# Designing a minibinder for a Micromonospora VOC domain

The target is a VOC domain-containing protein from Micromonospora.

Target sequence: MTISNAVTWFEIGTERPDEAQRFYGDLFGWRFTEEGTGETSYRTTEGAGAGIGGAIRGTAGTGPNYAIFYVQVTDVAETCRRAEAAGGKVVVPVKTNPNGLTLAHLLDPAGNHVGVFAPPPAGA

Starting binder: MTKDEFRARFEAFIRELRARFPGPDDRQVRRFRRAFERVLAGDPTDRSFIALAFYASNFWDAMERLNR

Computed backbone of the complex, before any changes:
């Protein structure tokens, strides 16, 4: 099912998440589940149900708005090293959160914003 | 991932969260717990696991901001 180097998640970072939810909901029929409230809110969606899923993340007015995909990789740190060697730039450093998710954000050589992640490892 | 492994991972996350942010507001932690219980009850898929992992990552970052 899941293959390394596939796009398997997307994220819309925005200072106006209520407006974004209305926009994508009205335009494409996406339905959202609001996980948490206030500062912990992360609004997830299955899109129209046939593609990948993703989320709207409120940026609280810090940093630029973005709409990125995440490439699922086996090793985020290695991917970041290879990206920099190939002319890209790491703009959100590699971080593994306590749930085991590892992620980073990159710019390609032309400055396009892309995410990479590795899901928490499956148990044996 | 088995359901037992899924539960164990997110219970460990909750323990780390409470140890790191020993605040009085358990409401946000209870809401997060309800989210993973909902996924667990609904027969988790790779997509649902990915969604909850990103929510957990965002939740941790938010708790860091709130407890500066």
């Amino acid at each position: 099912m899941t293959i390394s180097n596939a796009v398997t998640w997307f994220e819309i970072g925005t200072e106006r998440p209520d407006e974004a939810q209305r926009f994508y909901g009205d335009l494409f029929g996406w339905r959202f589940t609001e996980e948490g409230t206030g500062e912990t809110s992360y609004r997830t969606t299955e899109g129209a149900g046939a593609g990948i899923g993703g989320a709207i993340r409120g940026t609280a007015g810090t940093g630029p708005n973005y709409a990125i995909f995440y490439v699922q990789v086996t090793d985020v740190a290695e991917t970041c090293r290879r990206a920099e060697a190939a002319g890209g730039k790491v703009v959100v450093p590699v971080k593994t959160n306590p749930n085991g998710l590892t992620l980073a954000h990159l710019l390609d050589p032309a400055g396009n914003h892309v995410g990479v992640f590795a899901p928490p490892p499956a148990g044996a | 991932m088995t359901k037992d492994e899924f539960r164990a991972r997110f219970e460990a996350f909750i323990r780390e969260l409470r140890a790191r942010f020993p605040g009085p507001d358990d409401r946000q932690v209870r809401r997060f717990r309800r989210a993973f219980e909902r996924v667990l009850a609904g027969d988790p898929t790779d997509r649902s696991f990915i969604a909850l992992a990103f929510y957990a990552s965002n939740f941790w970052d938010a708790m860091e901001r709130l407890n500066r």

All structures and outcomes here are computed predictions of the interface, not measurements.

## Helix 3 and the target's strands

What does E16F + F54I do to the starting binder?

Result: Predicted binding is greatly impaired, and the starting design remains the running best. Binder Glu16 touched target Pro98, while Phe54, on helix 3, lay against target Trp9, Tyr42, Tyr70, Leu101 and Phe117. Isoleucine may be too small for that hydrophobic patch, but the variant cannot be placed reliably.

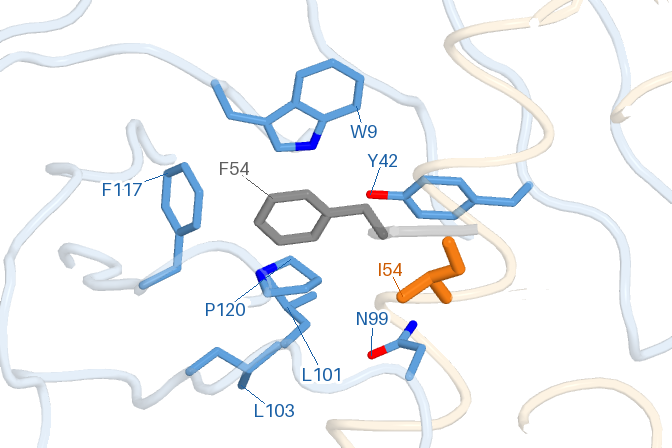
F54I overlaid on the earlier pose near target Trp9 and Phe117, with the old side chain gray, the new one orange and target residues blue. The close-ups each come from a single predicted structure, whose polar contacts are dashed; the text goes by what most predictions agree on, which may be fewer bonds.

How does S57Q + F59L, both on helix 3, fare?

Result: The variant ranks better and becomes the running best. Binder Gln57 keeps serine's hydrogen bond to target Asn97, and its longer chain also reaches target Leu101 and Leu103. Leu59 rests on target Thr40 as phenylalanine did. The added packing plausibly outweighs binder Glu64's lost salt bridge to target Lys95.

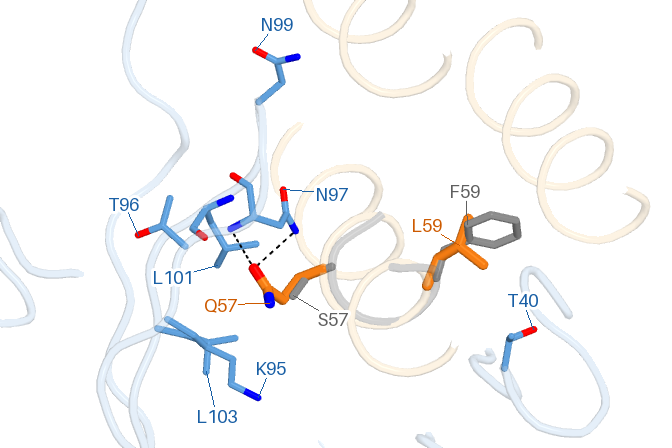
S57Q + F59L with target Thr40, Asn97, Leu101 and Leu103.

What follows from A56T + D61A + L66F, along the same helix?

Result: The modelled interaction gets much weaker, so the edits are dropped. Binder Thr56 adds hydrogen bonds to target Asn97 and Asn99, and Phe66 retains leucine's contact with target Glu39. Ala61, however, cannot replace aspartate's salt bridge to target Lys95, which may be part of the cost.

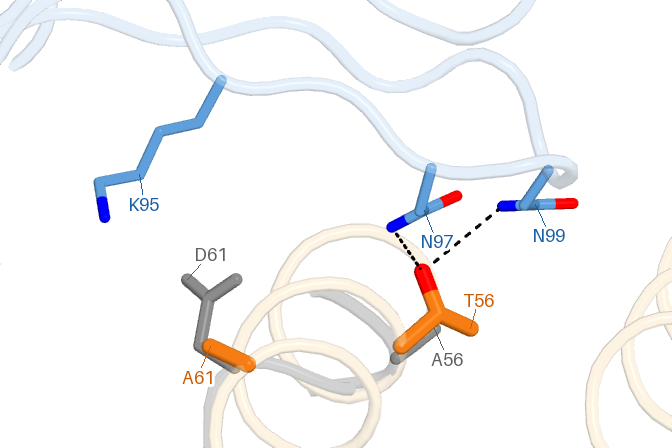
A56T and D61A with target Lys95, Asn97 and Asn99.

What is the effect of R47Y + Q57V?

Result: It scores far below the running best and has no dependable pose. Binder Arg47 formed a salt bridge with target Glu46 and a hydrogen bond to the target's Gly51 backbone, while Gln57 bonded to target Asn97. Tyrosine lacks the charge, and valine has no polar group.

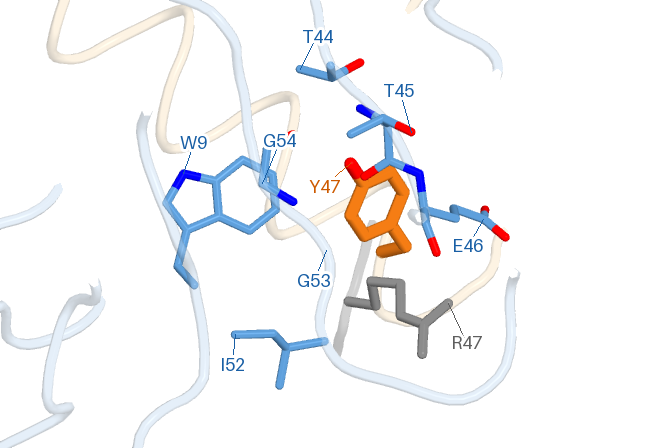
R47Y overlaid on the earlier pose near target Trp9 and Glu46.

How does R47Q + A51Y + A56P compare?

Result: It ranks far worse and is set aside. With the binder's position unresolved, the causes are only inferred. Glutamine gives up the charge facing target Glu46, tyrosine may crowd the spot where binder Ala51 met target Trp9, and proline tends to break a helix.

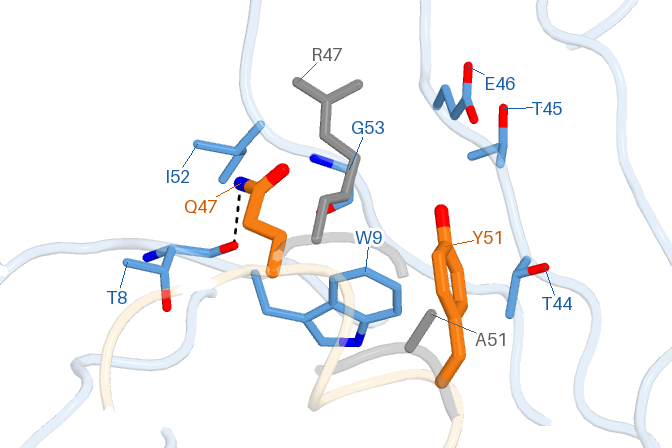
R47Q and A51Y with target Trp9 and Glu46.

## The rim around target Thr40

What does Q57N + N58H, a pair of helix 3 neighbours, do?

Result: It is predicted to improve binding and becomes the running best. Binder Asn57 still bonds to target Asn97, though it no longer reaches target Leu103. His58 preserves asparagine's hydrogen bonds to the backbone of target Thr40 and Ser41 and its contacts with target Tyr42 and Arg57, and adds packing against Thr40. A ring that also hydrogen-bonds may suit this site, but neither edit is tested alone.

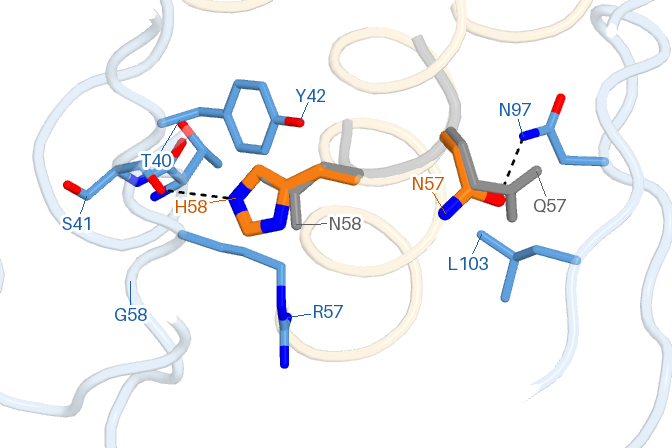
Q57N + N58H with target Thr40, Ser41, Tyr42, Arg57 and Asn97.

What happens with Q28E + M63A, on helices 2 and 3?

Result: The predicted effect is strongly negative, and neither edit is kept. Binder Gln28 bonded to target Thr37 and Thr40, whereas Glu28 holds only Thr40. Glutamate cannot donate a hydrogen bond, and it brings negative charge to an acidic stretch of the target. Binder position 63 has no lasting target contact with either residue.

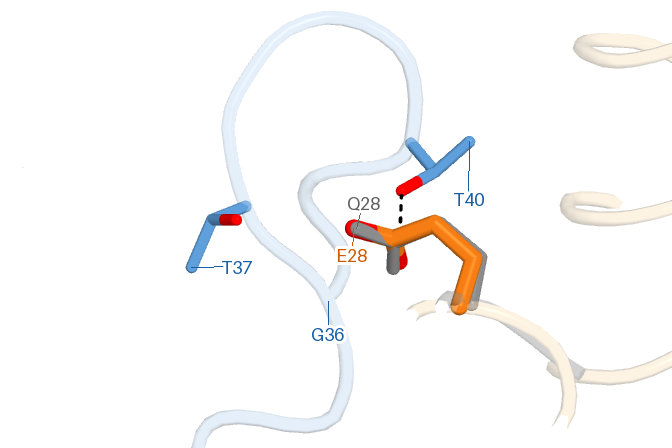
Q28E with target Thr37 and Thr40.

How does L59Y + E64T + L66I, late in helix 3, perform?

Result: The variant falls far below the running best. Binder Tyr59 and Ile66 still touch target Thr40 and Glu39, respectively, but Thr64 loses glutamate's salt bridge to target Lys95. That hardly explains so large a drop, since S57Q + F59L lost the same bridge and ranked better.

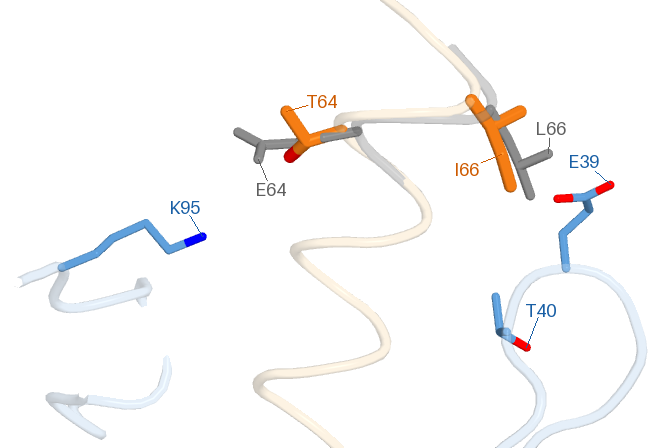
E64T and L66I with target Glu39, Thr40 and Lys95.

## The patch around target Trp9

What does F10H + F54W, on helices 1 and 3, bring?

Result: The modelled interaction gets weaker, and the running best stands. Binder Trp54 keeps phenylalanine's partners and adds target Tyr42. Meanwhile His10 loses Phe10's contact with target Asn99, and binder Arg9 slips off target Pro120 and Pro121. Extra contact at the centre may not repay these losses along helix 1.

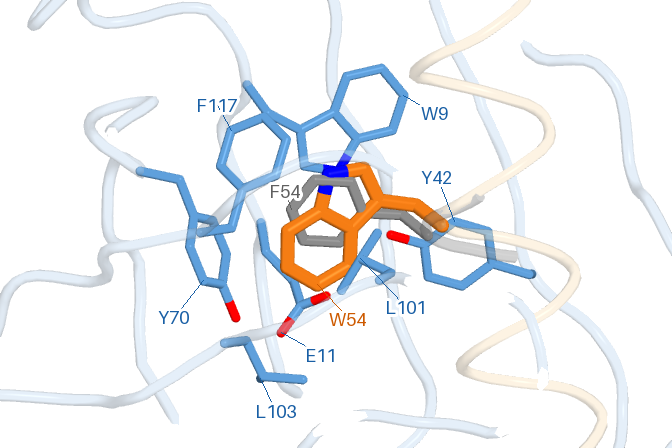
F54W with target Trp9, Tyr42, Tyr70 and Phe117.

What comes of E16I + A56T?

Result: The pair is predicted to impair binding severely and is discarded. Binder Ile16 loses glutamate's contact with target Pro98, and Thr56 hydrogen-bonds to target Asn99, which alanine simply leaned on. The pose shifts, and binder Arg9 leaves target Pro120 and Pro121. Both variants with Thr56 rank poorly, suggesting little room for a branched side chain there.

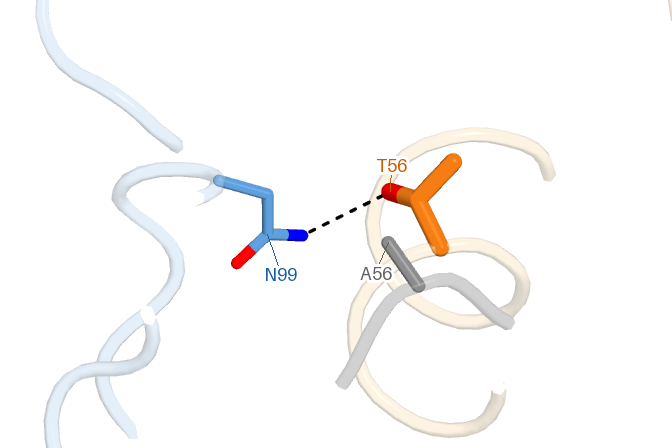
A56T with target Asn99.

How does R47K + F54G + H58F fare?

Result: It ranks far below the running best, with no trustworthy placement on the target. Lysine keeps the charge at binder position 47, but glycine removes the ring that covered target Trp9 and its neighbours. Phenylalanine also cannot make binder His58's hydrogen bonds to target Thr40 and Ser41. Any of these edits could contribute.

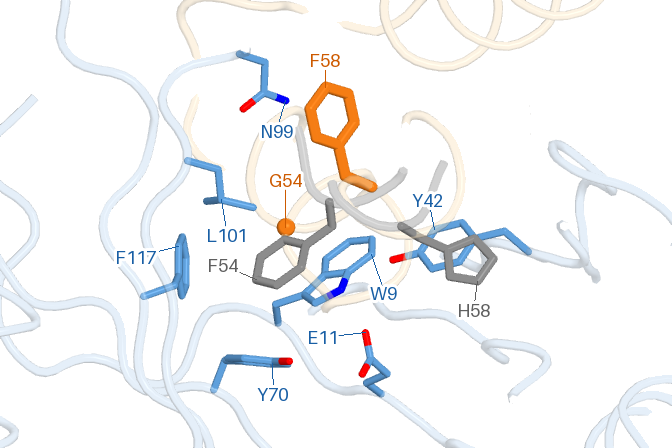
F54G and H58F overlaid on the earlier pose near target Trp9, Tyr42 and Phe117.

What is the effect of Q28V + R31K + F54L?

Result: The predicted effect is negative, so nothing carries forward. Binder Leu54 touches target Trp9, Tyr42 and Leu101 but loses Tyr70, Leu103 and Phe117. On helix 2, Val28 gives up the hydrogen bonds to target Thr37 and Thr40. Lys31 rests on target Gly36 and Thr37 without arginine's bonds to the backbone of target Glu34 and Glu35.

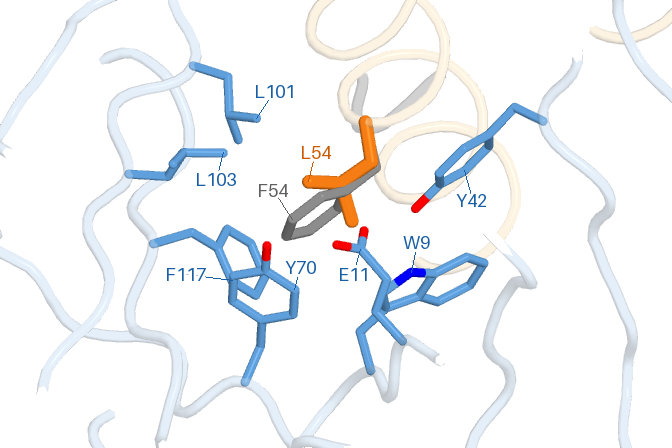
F54L with target Trp9, Tyr42, Tyr70, Leu101 and Phe117.

## The target's stretch from Glu34 to Glu46

What does R31A + L66R do?

Result: It scores below the running best. Binder Ala31 only grazes target Gly36, losing arginine's hydrogen bonds to the backbone of target Glu34 and Glu35. Arg66 might be expected to pair with target Glu39, yet it merely brushes the residue that leucine lay against. Opposite charges nearby do not guarantee a salt bridge.

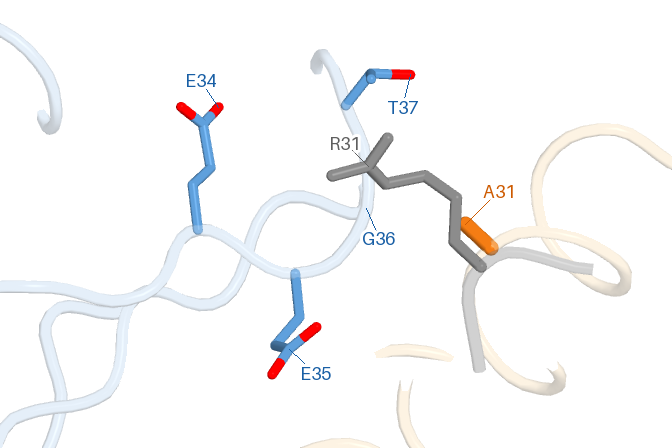
R31A with target Glu34, Glu35, Gly36 and Thr37.

How does R47F + Y55L, both on helix 3, compare?

Result: Predicted binding is much weaker, and the edits are dropped. Binder Phe47 lies against target Trp9, Thr45, Glu46 and Gly53, but arginine's salt bridge and backbone hydrogen bond are gone. Leu55 still touches target Glu35 and Tyr42, without tyrosine's bond to the Glu35 backbone. Nonpolar contact seems a poor substitute for these polar links.

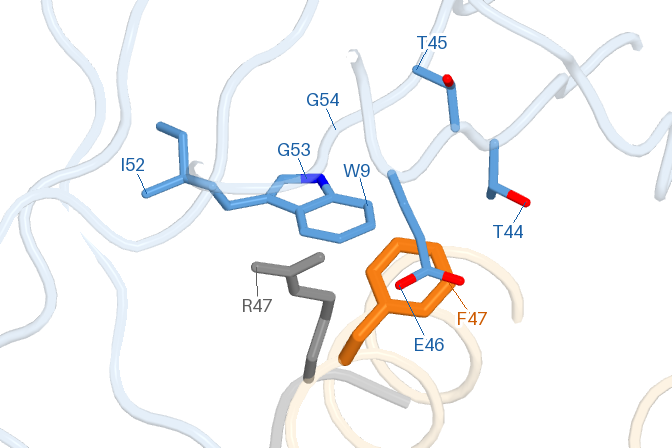
R47F with target Trp9, Thr45, Glu46 and Gly53.

What happens with Y55F + H58G + L59Q?

Result: The variant ranks far worse and is not kept. Binder Phe55, lacking tyrosine's hydroxyl, leaves target Glu35, Gly36 and Tyr42 for Thr44. Gly58 loses histidine's hydrogen bonds and scarcely meets target Tyr42. Gln59 trades contact with target Thr40 for a bond to the Tyr42 backbone, apparently too little to compensate.

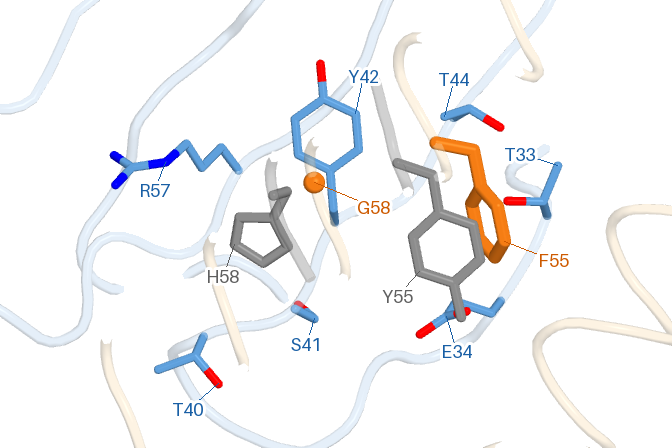
Y55F and H58G with target Thr40, Ser41, Tyr42 and Thr44.

## The middle of helix 3 and its surroundings

What follows from F54L + A62L?

Result: The modelled interaction weakens sharply, leaving the running best unchanged. Binder Leu54 again misses target Tyr70, Leu103 and Phe117. Leu62 touches target Thr40 as alanine did, while binder Gln28 stops resting against that residue. The drop is larger than with Q28V + R31K + F54L, hinting that bulk at position 62 adds a cost.

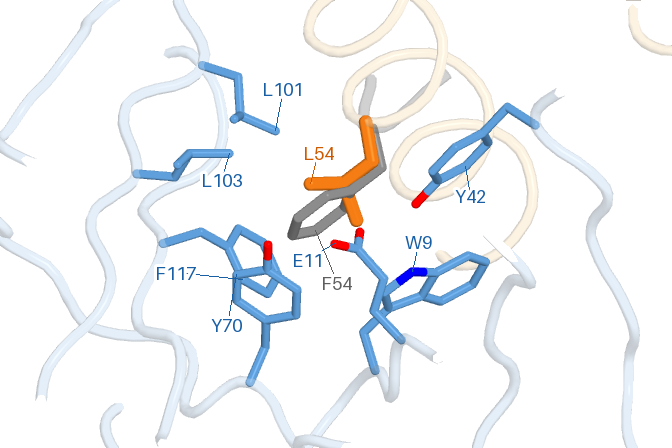
F54L with target Trp9, Tyr42, Tyr70, Leu101 and Phe117.

How does E5P + F54Y perform?

Result: It scores far below the running best. Binder Tyr54 keeps most of phenylalanine's partners but loses target Leu101, and its hydroxyl may be unwelcome in this greasy patch. Position 5 only skims the target's tail with either residue, but proline could disturb helix 1, where binder Arg9 and Phe10 both lose hold of target Asn99.

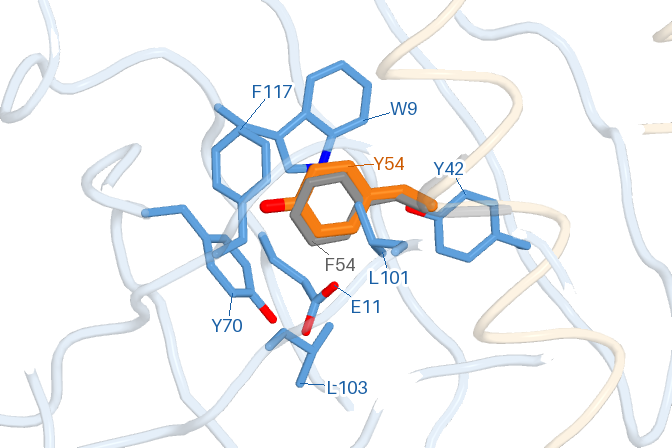
F54Y with target Trp9, Tyr70, Leu101 and Phe117.

What does R33E + F36A + A56G do?

Result: The predicted effect is positive, and this variant becomes the running best. Binder positions 33 and 36, on helix 2, have no lasting target contact before or after. Gly56 touches target Asn99 more lightly than alanine did, while binder Trp60, Asp61 and the Asn57 backbone gain contacts with target Asn97. Removing a methyl group may let helix 3 settle there, though the helix 2 edits could act indirectly.

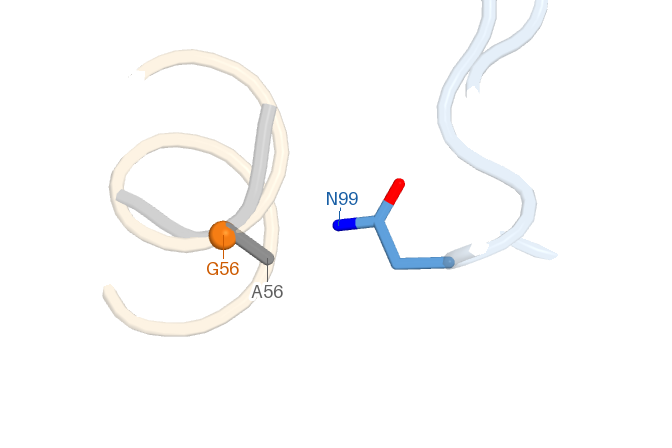
A56G with target Asn99.

What is the effect of R47M + F54V?

Result: It is predicted to impair binding greatly, so the running best stands. Binder Met47 touches target Glu46, Ile52 and Gly53, but makes neither arginine's salt bridge nor its hydrogen bond. Val54 reaches only target Trp9, losing the rest of the patch that phenylalanine covered.

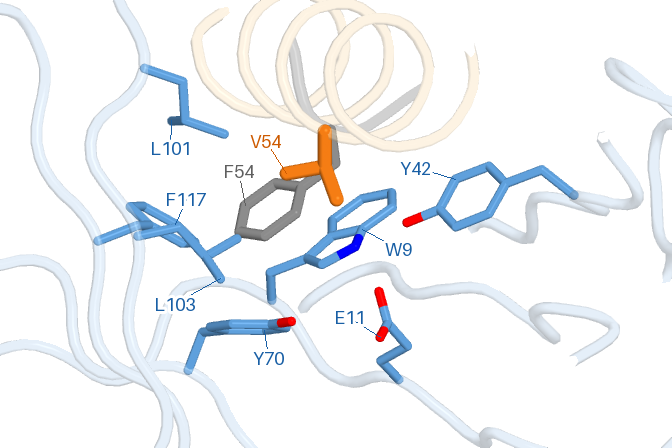
F54V with target Trp9, Tyr70, Leu101, Leu103 and Phe117.

## What the target wants from a binder

The best design overall carries R33E + F36A + A56G + S57N + N58H + F59L. It ranks far better than the start, and its interface is predicted with confidence.

Final binder: MTKDEFRARFEAFIRELRARFPGPDDRQVRRFERAAERVLAGDPTDRSFIALAFYGNHLWDAMERLNR

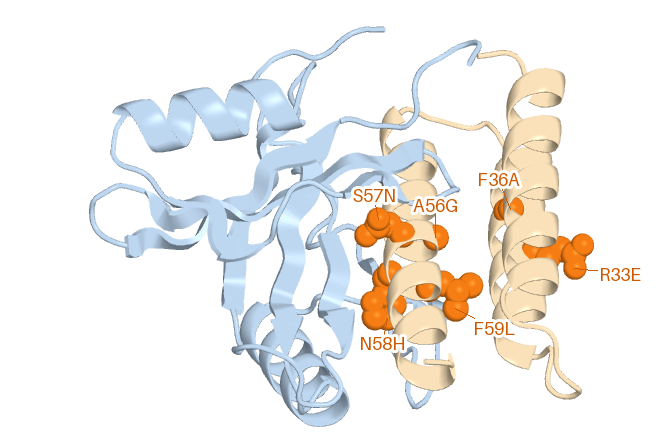
The final complex, with the target pale blue, the binder pale orange and side chains that differ from the start as orange spheres.

Every variant combines edits, so preferences at single positions are inferences. The predictions favor a hydrophobic centre on helix 3, with binder Phe54 covering target Trp9, Tyr70, Leu101, Leu103 and Phe117, supported by binder Ile50 and Ala51. Every variant replacing Phe54 ranks worse, whether the substitute is smaller, larger or more polar.

Around that centre, they favor side chains that make specific polar links. Binder Arg47 pairs with target Glu46, and binder Asp61 with target Lys95. Binder Arg31, Tyr55 and His58 bond to the target backbone between Glu34 and Ser41, while binder Gln28 engages target Thr37 and Thr40. Binder position 57 suits an amide that bonds to target Asn97, and positions 56 and 62 appear to prefer very small residues.

The predictions argue against replacing binder Arg47, trading these polar links for nonpolar contact, adding bulk at positions 51, 56 or 62, and putting proline in the helices.